# Antibody Fv contacts with a Vibrio fimbrial protein

The target was a fimbrial protein from Vibrio, and the sequence used may represent a single domain of it.

Target sequence: INMKKILFLVGVSSCLLTGQALATSGNATLSSSGNLVASSCDFELQDTTGSPLSSVSLPDISESNVFKLTNNGLATDEFGSPFQLAFSNCENTESIRMTYSEDAQTGTAEGINLVLVDASVKQDPSSIPNLFISGASTGVKQFSINYERNVENNEDVVIGSAAKVFNFVVTYL

Starting antibody Fv: VH: EVKLVESGGDLVKPGGSLKLSCAASGFTFSDYYMSWVRQTPDKRLEWVATIGSSGSTTYYPDSVKGRFTISRDNAKNTLYLQIDSLKSEDTAIYFCARNVGQSYFRYWGQGTSVTVSS VL: DIVMTQSPATLSVTPGDRVSLSCRASQTIGTGLHWYQQKSHESPRLLIKFATKLVSGIPSRFSGSGSGSDFTLSINSVEPEDVGVYYCQNRHGATYTFGGGTKLEIK

This is the structural model for those sequences.
Amino acid sequence: INMKKILFLVGVSSCLLTGQALATSGNATLSSSGNLVASSCDFELQDTTGSPLSSVSLPDISESNVFKLTNNGLATDEFGSPFQLAFSNCENTESIRMTYSEDAQTGTAEGINLVLVDASVKQDPSSIPNLFISGASTGVKQFSINYERNVENNEDVVIGSAAKVFNFVVTYL
Amino acid sequence: EVKLVESGGDLVKPGGSLKLSCAASGFTFSDYYMSWVRQTPDKRLEWVATIGSSGSTTYYPDSVKGRFTISRDNAKNTLYLQIDSLKSEDTAIYFCARNVGQSYFRYWGQGTSVTVSS
Amino acid sequence: DIVMTQSPATLSVTPGDRVSLSCRASQTIGTGLHWYQQKSHESPRLLIKFATKLVSGIPSRFSGSGSGSDFTLSINSVEPEDVGVYYCQNRHGATYTFGGGTKLEIK
């Protein structure tokens, strides 16, 4: 099995910091690739209107809203940024599996982590969800990037920028 | 009481392999990032691996990438470090550490000694 | 990668002295600088987090200052039990970097 990796990198996040004196900003760069197979299935990362995208900017989250979260607590959906994985022209597919990896988070924020979310549930690269049960040659799967608090004590929270690259790999089953 | 106890350090030959363990207690192990930090004979501290709370995300410095593998068993509250293709510069005391978020290391074990020599 | 440079390498003092240990980052790191003490035959012990925040249980004679790229650990009246090596540490991206250490000894 050969894998062909197509990486799209576009990072734009610094302008969010200038508007928020007491807030953390988040930016996620999204890339996708598929297995190299004899296949007609196409994949694309899109915003929720179906337009191609390669990054999302999250709403700023204030320090006070981070303080309301528990350790390992996920911010409410209002702080998330939705996107979707679209597929089309699929051939002989019973289901599509997605896995992903995360690069290290960069930026100046501490105590907060950018995470992949499906229907308000944090995802984990070690979990490989079945994206679709096929019967169609096209479809979409919606996700969000959101904030997760990862410290117990408020004194370990530092406001600032947060950026992370999520690398998606889509595999036929 | 947070307690981290390393084991598995040994005298090994260059090119060999070794697996270190760290038994954790006194906290909910699966809630925390964990790291390995080594101290070389010249007393320098060098970070060598970090693993996310679920075990699926790992980070290494370039100096050990490809030779070191960090892993964890959350059911056994145990952190591991597999060290392959051992070099003389891997001689060190290896500490298990619990991260606070991803910023710093709040709790440290007492270390286990690895010596690489012919 | 960020390089953390500590000075002096060794500091010999008399009990009661006020001392300052320097840590310099090769690029700006905001307040993302943490200080550890390691006594002989012990593991490192966190003293100061985020440049200035004293960790619970650490004596108040320890303090930290600085931001950006220049940081200082101060001990306002050194006690004999303060003998050891002091390390600064930063996390940048996925990488954790320690300074080379400052050895504090009593004359």
């Amino acid at each position: 099995i050969n894998m062909k990796k197509i990486l799209f990198l576009v990072g734009v996040s610094s302008c969010l910091l200038t508007g928020q004196a007491l807030a953390t900003s988040g930016n996620a760069t999204l890339s996708s690739s598929g297995n190299l197979v004899a296949s007609s299935c196409d994949f694309e990362l899109q915003d929720t209107t179906g337009s191609p995208l390669s990054s999302v900017s999250l709403p700023d989250i204030s320090e006070s809203n981070v303080f309301k979260l528990t350790n390992n607590g996920l911010a409410t959906d209002e702080f998330g940024s939705p996107f979707q994985l679209a597929f089309s022209n699929c051939e002989n597919t019973e289901s599509i599996r997605m896995t992903y990896s995360e690069d290290a988070q960069t930026g100046t924020a501490e105590g907060i982590n950018l995470v992949l979310v499906d229907a308000s549930v944090k995802q984990d690269p070690s979990s490989i969800p079945n994206l679709f049960i096929s019967g169609a040659s096209t479809g979409v799967k919606q996700f969000s990037i959101n904030y997760e608090r990862n410290v117990e004590n408020n004194e370990d929270v530092v406001i600032g920028s947060a950026a992370k690259v999520f690398n998606f790999v889509v595999t036929y089953l | 009481e947070v307690k981290l106890v390393e084991s598995g350090g040994d005298l090994v030959k260059p090119g060999g392999s070794l697996k270190l363990s760290c038994a954790a207690s006194g906290f909910t192990f699966s809630d925390y990032y964990m790291s390995w930090v080594r101290q070389t004979p010249d007393k320098r501290l060098e970070w060598v691996a970090t693993i996310g709370s679920s075990g699926s995300t790992t980070y290494y410095p370039d100096s050990v990438k490809g030779r070191f593998t960090i892993s964890r068993d959350n059911a056994k509250n145990t952190l591991y470090l597999q060290i392959d293709s051992l070099k003389s510069e891997d001689t060190a005391i290896y500490f298990c550490a619990r991260n606070v978020g991803q910023s710093y290391f709040r709790y440290w074990g007492q270390g286990t000694s690895v010596t690489v020599s012919s | 990668d960020i390089v953390m440079t500590q000075s002096p390498a060794t500091l010999s003092v008399t009990p009661g002295d006020r001392v300052s240990l320097s840590c310099r980052a090769s690029q700006t790191i905001g307040t993302g600088l943490h200080w550890y003490q390691q006594k002989s035959h012990e593991s490192p012990r966190l003293l100061i987090k985020f440049a200035t925040k004293l960790v619970s249980g650490i004596p108040s004679r320890f303090s930290g200052s600085g931001s950006g790229s220049d940081f200082t650990l101060s001990i306002n009246s050194v006690e004999p039990e303060d003998v050891g090596v002091y390390y600064c540490q930063n996390r940048h991206g996925a990488t954790y970097t320690f300074g080379g250490g400052t050895k504090l000894e009593i004359k």

The site consisted mostly of loops and was rich in acidic residues, including target Glu110, Asp124, Glu152, Glu155 and Asp156. Residues are numbered sequentially along each chain, without an antibody numbering scheme.

All structures and outcomes here were computed by a prediction model, and none was measured in an assay. Each trial was built on and compared with the reference, meaning the best design up to that point. Changes were carried forward only where stated.

## The Glu110 and Asp156 patch and neighboring loops

Trial 1 combined light-chain F50Y and G93L, and the calculation strongly disfavored it. Light-chain Phe50 had rested against target Glu110, Asp156 and Val158, while light-chain Gly93 had grazed target Ala104, Gln105 and Thr106. The variant could not be placed reliably on the target, so neither the added hydroxyl nor the leucine's bulk could be singled out.

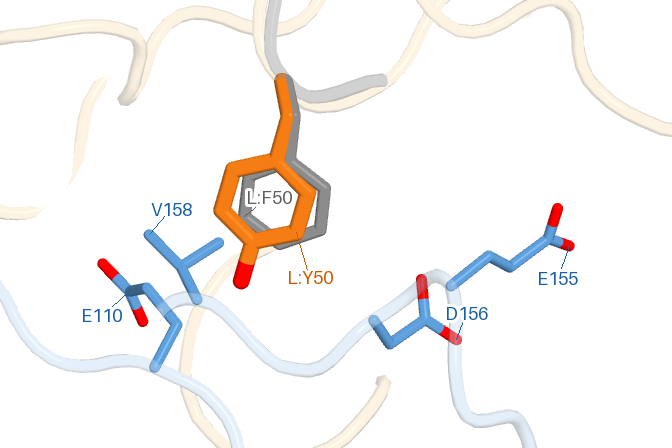
Light-chain F50Y is overlaid on the earlier pose near target Glu110, Asp156 and Val158, with the old side chain gray, the new one orange and target residues blue. The close-ups each come from a single predicted structure, whose polar contacts are dashed; some don't hold up in repeat predictions, and the text doesn't count them.

Trial 2, heavy-chain S54G, Q102N and Y104R, was also strongly disfavored. In the reference, heavy-chain Ser54 hydrogen-bonded to target Asp124, heavy-chain Gln102 brushed target Asn113 and Asn150, and heavy-chain Tyr104 lay against target Asp156 and hydrogen-bonded to it. Arginine might seem a natural partner for aspartate, but this combination yielded no dependable complex.

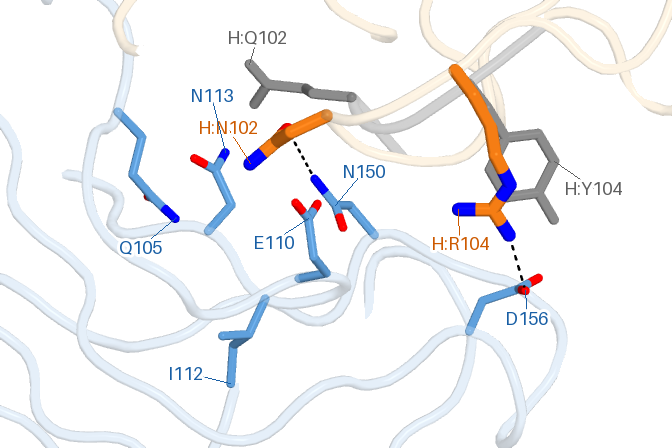
Heavy-chain Q102N and Y104R are shown with target Asn113, Asn150 and Asp156.

Trial 3 made heavy-chain D31N, S54G and Y104F, and the calculation was essentially indifferent, leaving the reference in place. Heavy-chain Asn31 kept the hydrogen bond to target Asn72 and added packing there, while heavy-chain Gln102 gained a hydrogen bond to target Asn113. The glycine and phenylalanine, lacking hydroxyls, gave up the bonds to target Asp124 and Asp156. Those bonds were apparently dispensable or offset by the gains. Comparison with trial 2 suggested that the ring at heavy-chain 104 mattered more than its hydroxyl.

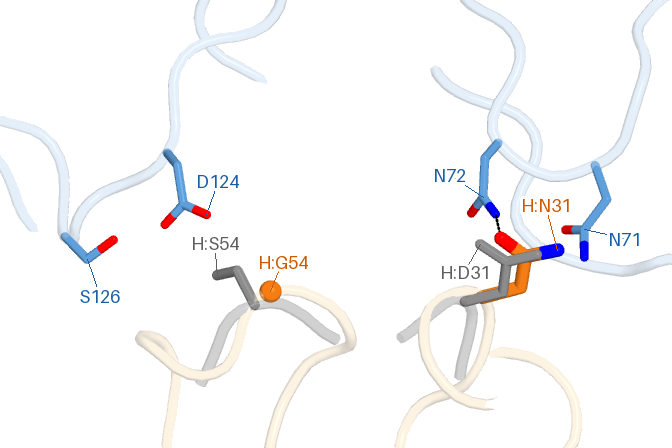
Heavy-chain D31N and S54G are shown with target Asn72 and Asp124.

## Heavy-chain CDR-H2 and its surroundings

Trial 4 introduced heavy-chain S53K alone and was favored by the calculation. The serine had made no lasting contact, whereas the lysine hydrogen-bonded to target Asn72. Its length probably bridged a gap that serine could not, and its positive charge may have suited the acidic surface. S53K entered the reference.

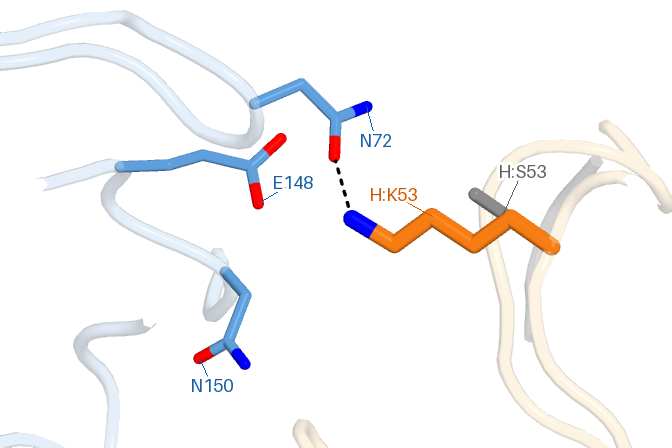
Heavy-chain S53K is shown with target Asn72, Glu148 and Asn150.

Trial 5 joined heavy-chain T57W with light-chain G93L and A94I, a set disfavored by a wide margin. The threonine had skimmed target Pro125, and the tryptophan instead settled against target Ala104. The leucine and isoleucine stayed in only marginal contact with target residues 104 to 106, and heavy-chain Ser54 lost its hydrogen bond to target Asp124. The extra hydrophobic bulk bought little packing and may have displaced the loops.

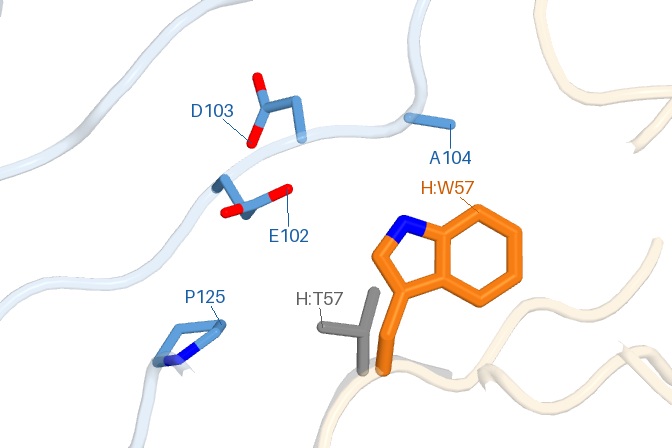
Heavy-chain T57W is shown with target Glu102, Ala104 and Pro125.

In trial 6, heavy-chain S54R was disfavored. The serine's hydrogen bond to target Asp124 became a salt bridge with packing against the same residue, so the contacts did not explain the result. Since glycine had been tolerated in trial 3, a long side chain may simply have been costly to accommodate here.

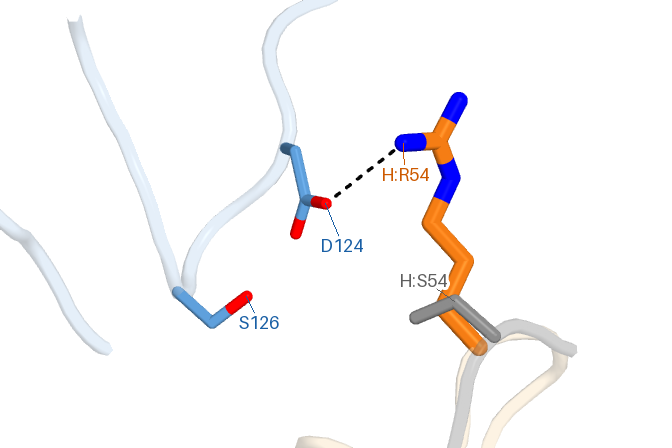
Heavy-chain S54R is shown with target Asp124 and Ser126.

Trial 7 paired heavy-chain D31E with S103L, and the calculation strongly disfavored the pair. Heavy-chain Asp31 had hydrogen-bonded to target Asn72, and heavy-chain Ser103 to target Glu110. No trustworthy arrangement emerged for the variant. Leucine cannot offer a hydroxyl to a carboxylate, which made it a plausible cause, although the longer glutamate could also have contributed.

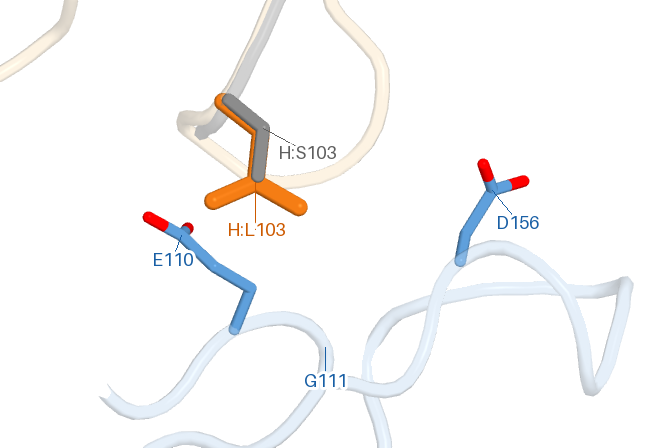
Heavy-chain S103L is overlaid on the earlier pose near target Glu110, Gly111 and Asp156.

Trial 8 tested heavy-chain S56M, which the calculation disfavored. The serine had hydrogen-bonded to target Asp124 and nestled against target Pro125 and Ser126. Methionine lost the bond and most of the packing, and neighboring heavy-chain Ser54 also let go of target Asp124. A small polar side chain appeared to help seat this part of the loop.

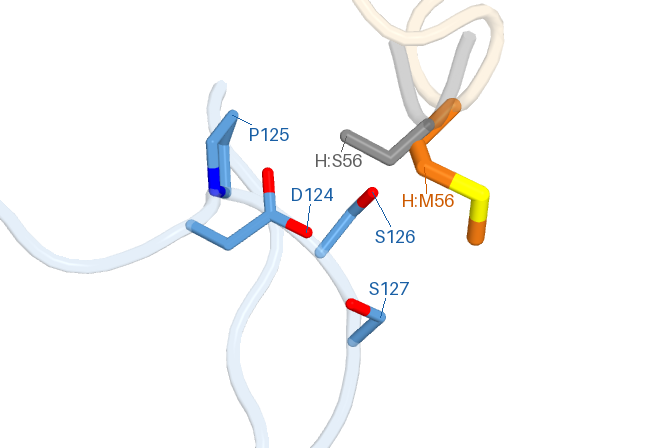
Heavy-chain S56M is shown with target Asp124, Pro125 and Ser126.

## Heavy-chain CDR-H3 and the adjoining light chain

Trial 9, heavy-chain G101Q and Y104N, was heavily disfavored. The glycine had been in faint contact with target Asn150 and Val151, and the tyrosine had supplied packing and a hydrogen bond to target Asp156. The model found no convincing placement afterward. Crowding by the glutamine and loss of the aromatic ring were both possible reasons.

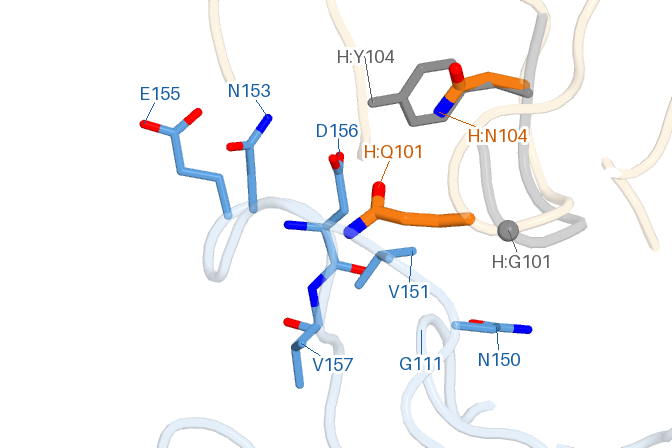
Heavy-chain G101Q and Y104N are overlaid on the earlier pose near target Asn150, Val151 and Asp156.

Trial 10 combined heavy-chain Y59N and S103K with light-chain F50E and was strongly disfavored. The changes removed the tyrosine ring lying on target Ala104, the serine bonded to target Glu110, and the phenylalanine covering target Glu110, Asp156 and Val158. The new geometry was too uncertain to read, but a glutamate facing that acidic patch would be expected to meet repulsion.

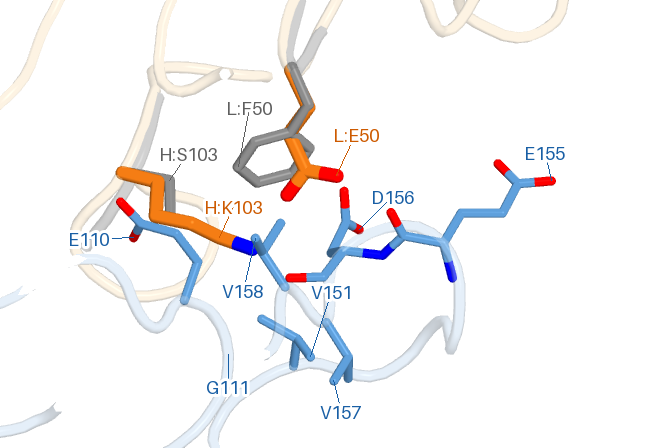
Light-chain F50E and heavy-chain S103K are overlaid on the earlier pose near target Glu110, Asp156 and Val158.

Trial 11 made only heavy-chain S103H, and the calculation disfavored it sharply. Replacing the serine that hydrogen-bonded to target Glu110 was enough to leave the complex without a reliable structure. Histidine can also donate a hydrogen bond, so size was the likelier problem. Limited room would also fit the leucine and lysine variants at this position.

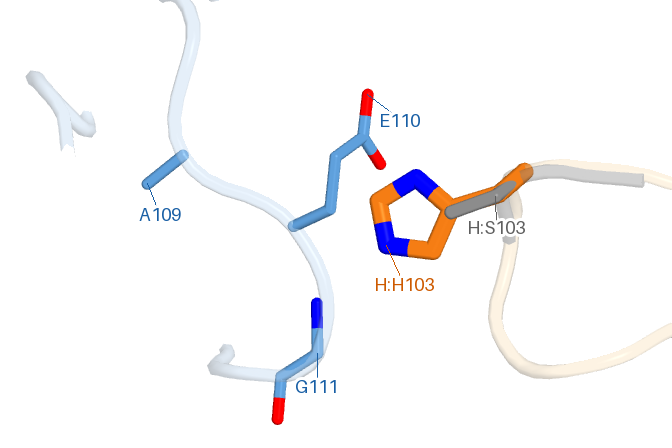
Heavy-chain S103H is overlaid on the earlier pose near target Ala109, Glu110 and Gly111.

Trial 12 brought together heavy-chain Q102Y and light-chain G32H, and the calculation favored them. Where the glutamine had only brushed the surface, heavy-chain Tyr102 packed against target Gln105 and Asn113 and hydrogen-bonded to the latter. Light-chain Gly32 had lacked a persistent contact, but the histidine lay against target Thr108 and Glu110, hydrogen-bonding to the threonine's backbone and to the glutamate. Polar rings seemed to fill unused space while satisfying polar partners, though their separate contributions were unknown. Both were carried forward.

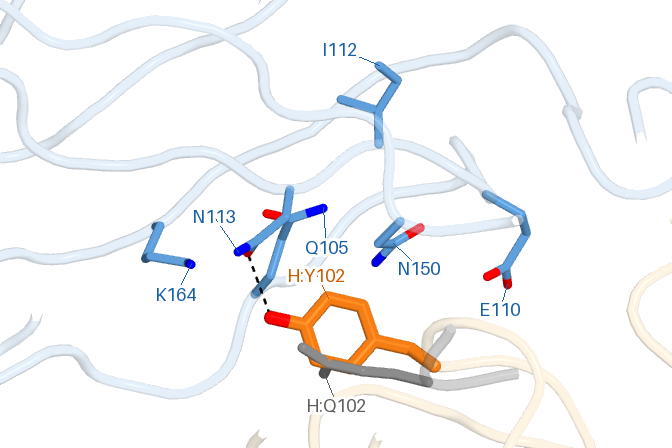
Heavy-chain Q102Y is shown with target Gln105, Asn113 and Asn150.

In trial 13, heavy-chain Y32W and G101P were strongly disfavored. Heavy-chain Tyr32 had leaned on target Glu152 and hydrogen-bonded to it, while heavy-chain Gly101 lay beside target Asn150 and Val151. The variant had no well-defined position on the target. Tryptophan removes the phenolic hydroxyl and proline restricts the backbone, so either could have upset the fit.

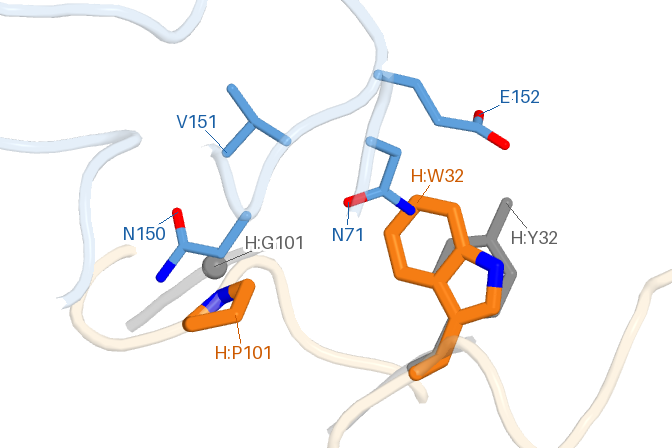
Heavy-chain Y32W and G101P are overlaid on the earlier pose near target Asn150, Val151 and Glu152.

Trial 14, heavy-chain Y102H with light-chain K53Y, was disfavored by the calculation. Heavy-chain His102 still packed against target Gln105 and Asn113 but lacked the tyrosine's hydrogen bond. Light-chain Tyr53 made no stable contact, whereas the lysine had bonded to the backbone of target Glu155.

Elsewhere, light-chain His32 lost its bond to target Glu110, and heavy-chain Lys53 came near the like charge of target Lys122. New hydrogen bonding between heavy-chain Ser56 and target Ser126 apparently did not compensate.

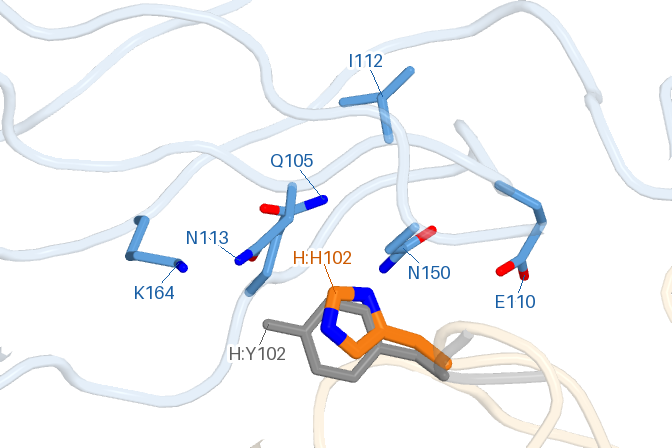
Heavy-chain Y102H is shown with target Gln105, Glu110 and Asn113.

## Loops around target Gln105 and Asn113

Trial 15 combined heavy-chain D31N and Y33D with light-chain G93D. The set was favored and became part of the reference. Heavy-chain Asn31 preserved the hydrogen bond to target Asn72. Heavy-chain Asp33 dropped the tyrosine's slight contact with target Asn113 and Asn150, and light-chain Asp93 merely grazed target Thr106, where glycine had skimmed residues 104 to 106. Target Glu110 even lost its hydrogen bond to light-chain His32 and its salt bridge to light-chain Arg91. These contacts did not account for the improvement, and no single change could be credited.

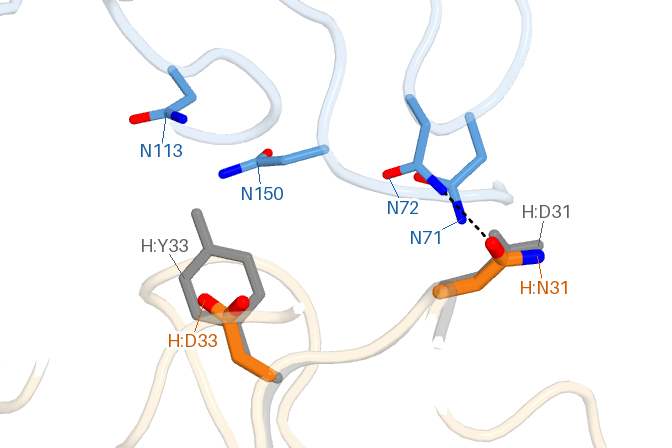
Heavy-chain D31N and Y33D are shown with target Asn72, Asn113 and Asn150.

Trial 16 made heavy-chain K53N and Y102H with light-chain A94W, which together were strongly disfavored. In the reference, heavy-chain Lys53 now formed a salt bridge with target Glu148, besides packing and hydrogen bonding at target Asn72. The shorter, neutral asparagine scarcely reached that same Asn72. Heavy-chain His102 exchanged the tyrosine's contacts with target Gln105 and Asn113 for a hydrogen bond to target Asn150.

Light-chain Trp94 pressed more closely on target Ala104 than alanine had. Light-chain Arg91 regained its salt bridge to target Glu110 but released the backbone of target Gln105, and heavy-chain Val100 lost packing against target Val151. The losses presumably outweighed the gains.

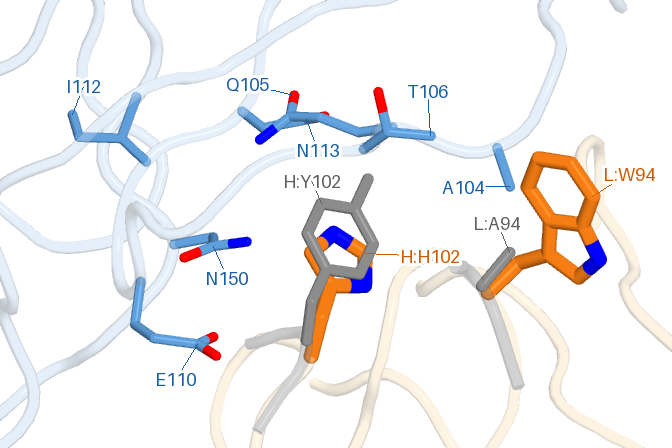
Heavy-chain Y102H and light-chain A94W are shown with target Ala104, Gln105, Asn113 and Asn150.

Trial 17 tested heavy-chain S56G and Y102S, and the calculation disfavored the combination. Glycine gave up the hydrogen bond to target Asp124 and the close fit against target Pro125. Heavy-chain Ser102 only brushed target Glu110 and Asn150, probably being too short to reach the tyrosine's partners. Light-chain Asp93 gained packing against target Thr106, while heavy-chain Val100 lost it at target Val151.

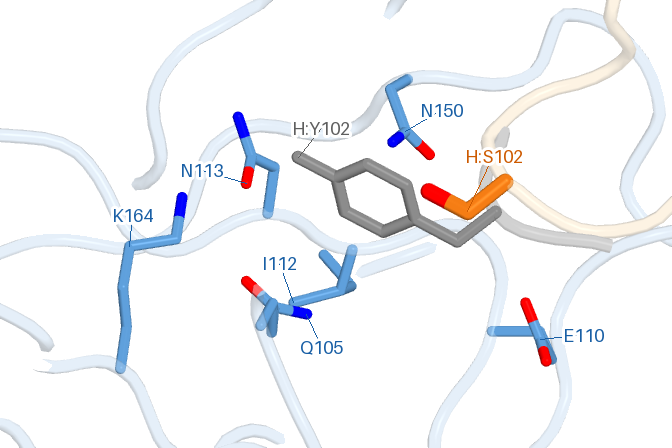
Heavy-chain Y102S is shown with target Gln105, Glu110, Asn113 and Asn150.

## The interface as a whole

The best design came from trial 15. It carried heavy-chain D31N, Y33D, S53K and Q102Y with light-chain G32H and G93D. The calculation strongly favored it over the start and predicted its interface with confidence.

Final design: VH: EVKLVESGGDLVKPGGSLKLSCAASGFTFSNYDMSWVRQTPDKRLEWVATIGKSGSTTYYPDSVKGRFTISRDNAKNTLYLQIDSLKSEDTAIYFCARNVGYSYFRYWGQGTSVTVSS VL: DIVMTQSPATLSVTPGDRVSLSCRASQTIGTHLHWYQQKSHESPRLLIKFATKLVSGIPSRFSGSGSGSDFTLSINSVEPEDVGVYYCQNRHDATYTFGGGTKLEIK

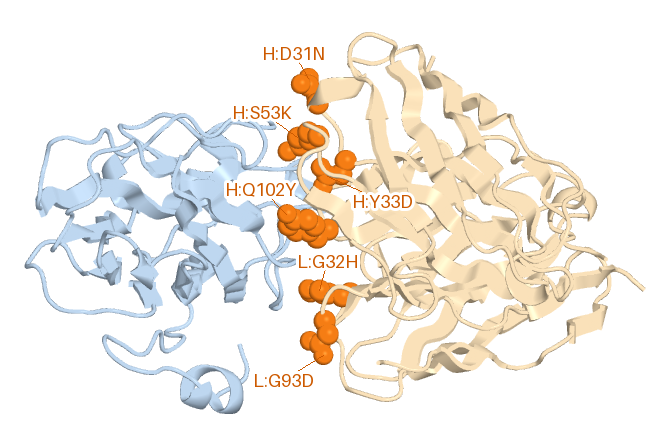
The final complex is shown with the target pale blue, the binder pale orange and side chains that differ from the start as orange spheres.

The predictions favored longer side chains capable of hydrogen bonding at certain positions that began with little contact. Heavy-chain Lys53, the only favored change tested alone, reached target Asn72 and later Glu148. Heavy-chain Tyr102 and light-chain His32 were favored as a pair, the former against target Gln105 and Asn113 and the latter at target Thr108 and Glu110.

Beside target carboxylates, the predictions favored keeping small hydroxyl side chains, above all heavy-chain Ser103 at target Glu110, followed by heavy-chain Ser56 at target Asp124. Heavy-chain 54 also seemed best kept small. Evidence from combined changes supported retaining glycine at heavy-chain 101, lysine at light-chain 53, and the aromatic packing of heavy-chain Tyr32, Tyr59 and Tyr104 and light-chain Phe50, although phenylalanine was tolerated at heavy-chain 104.

The predictions argued against bulk at heavy-chain 54, 56 and 103, and against loading light-chain 93 and 94 with large hydrophobic residues, though the latter were tested only in combinations. Despite the acidic site, added positive charge was favored only at heavy-chain 53, where it replaced no established contact.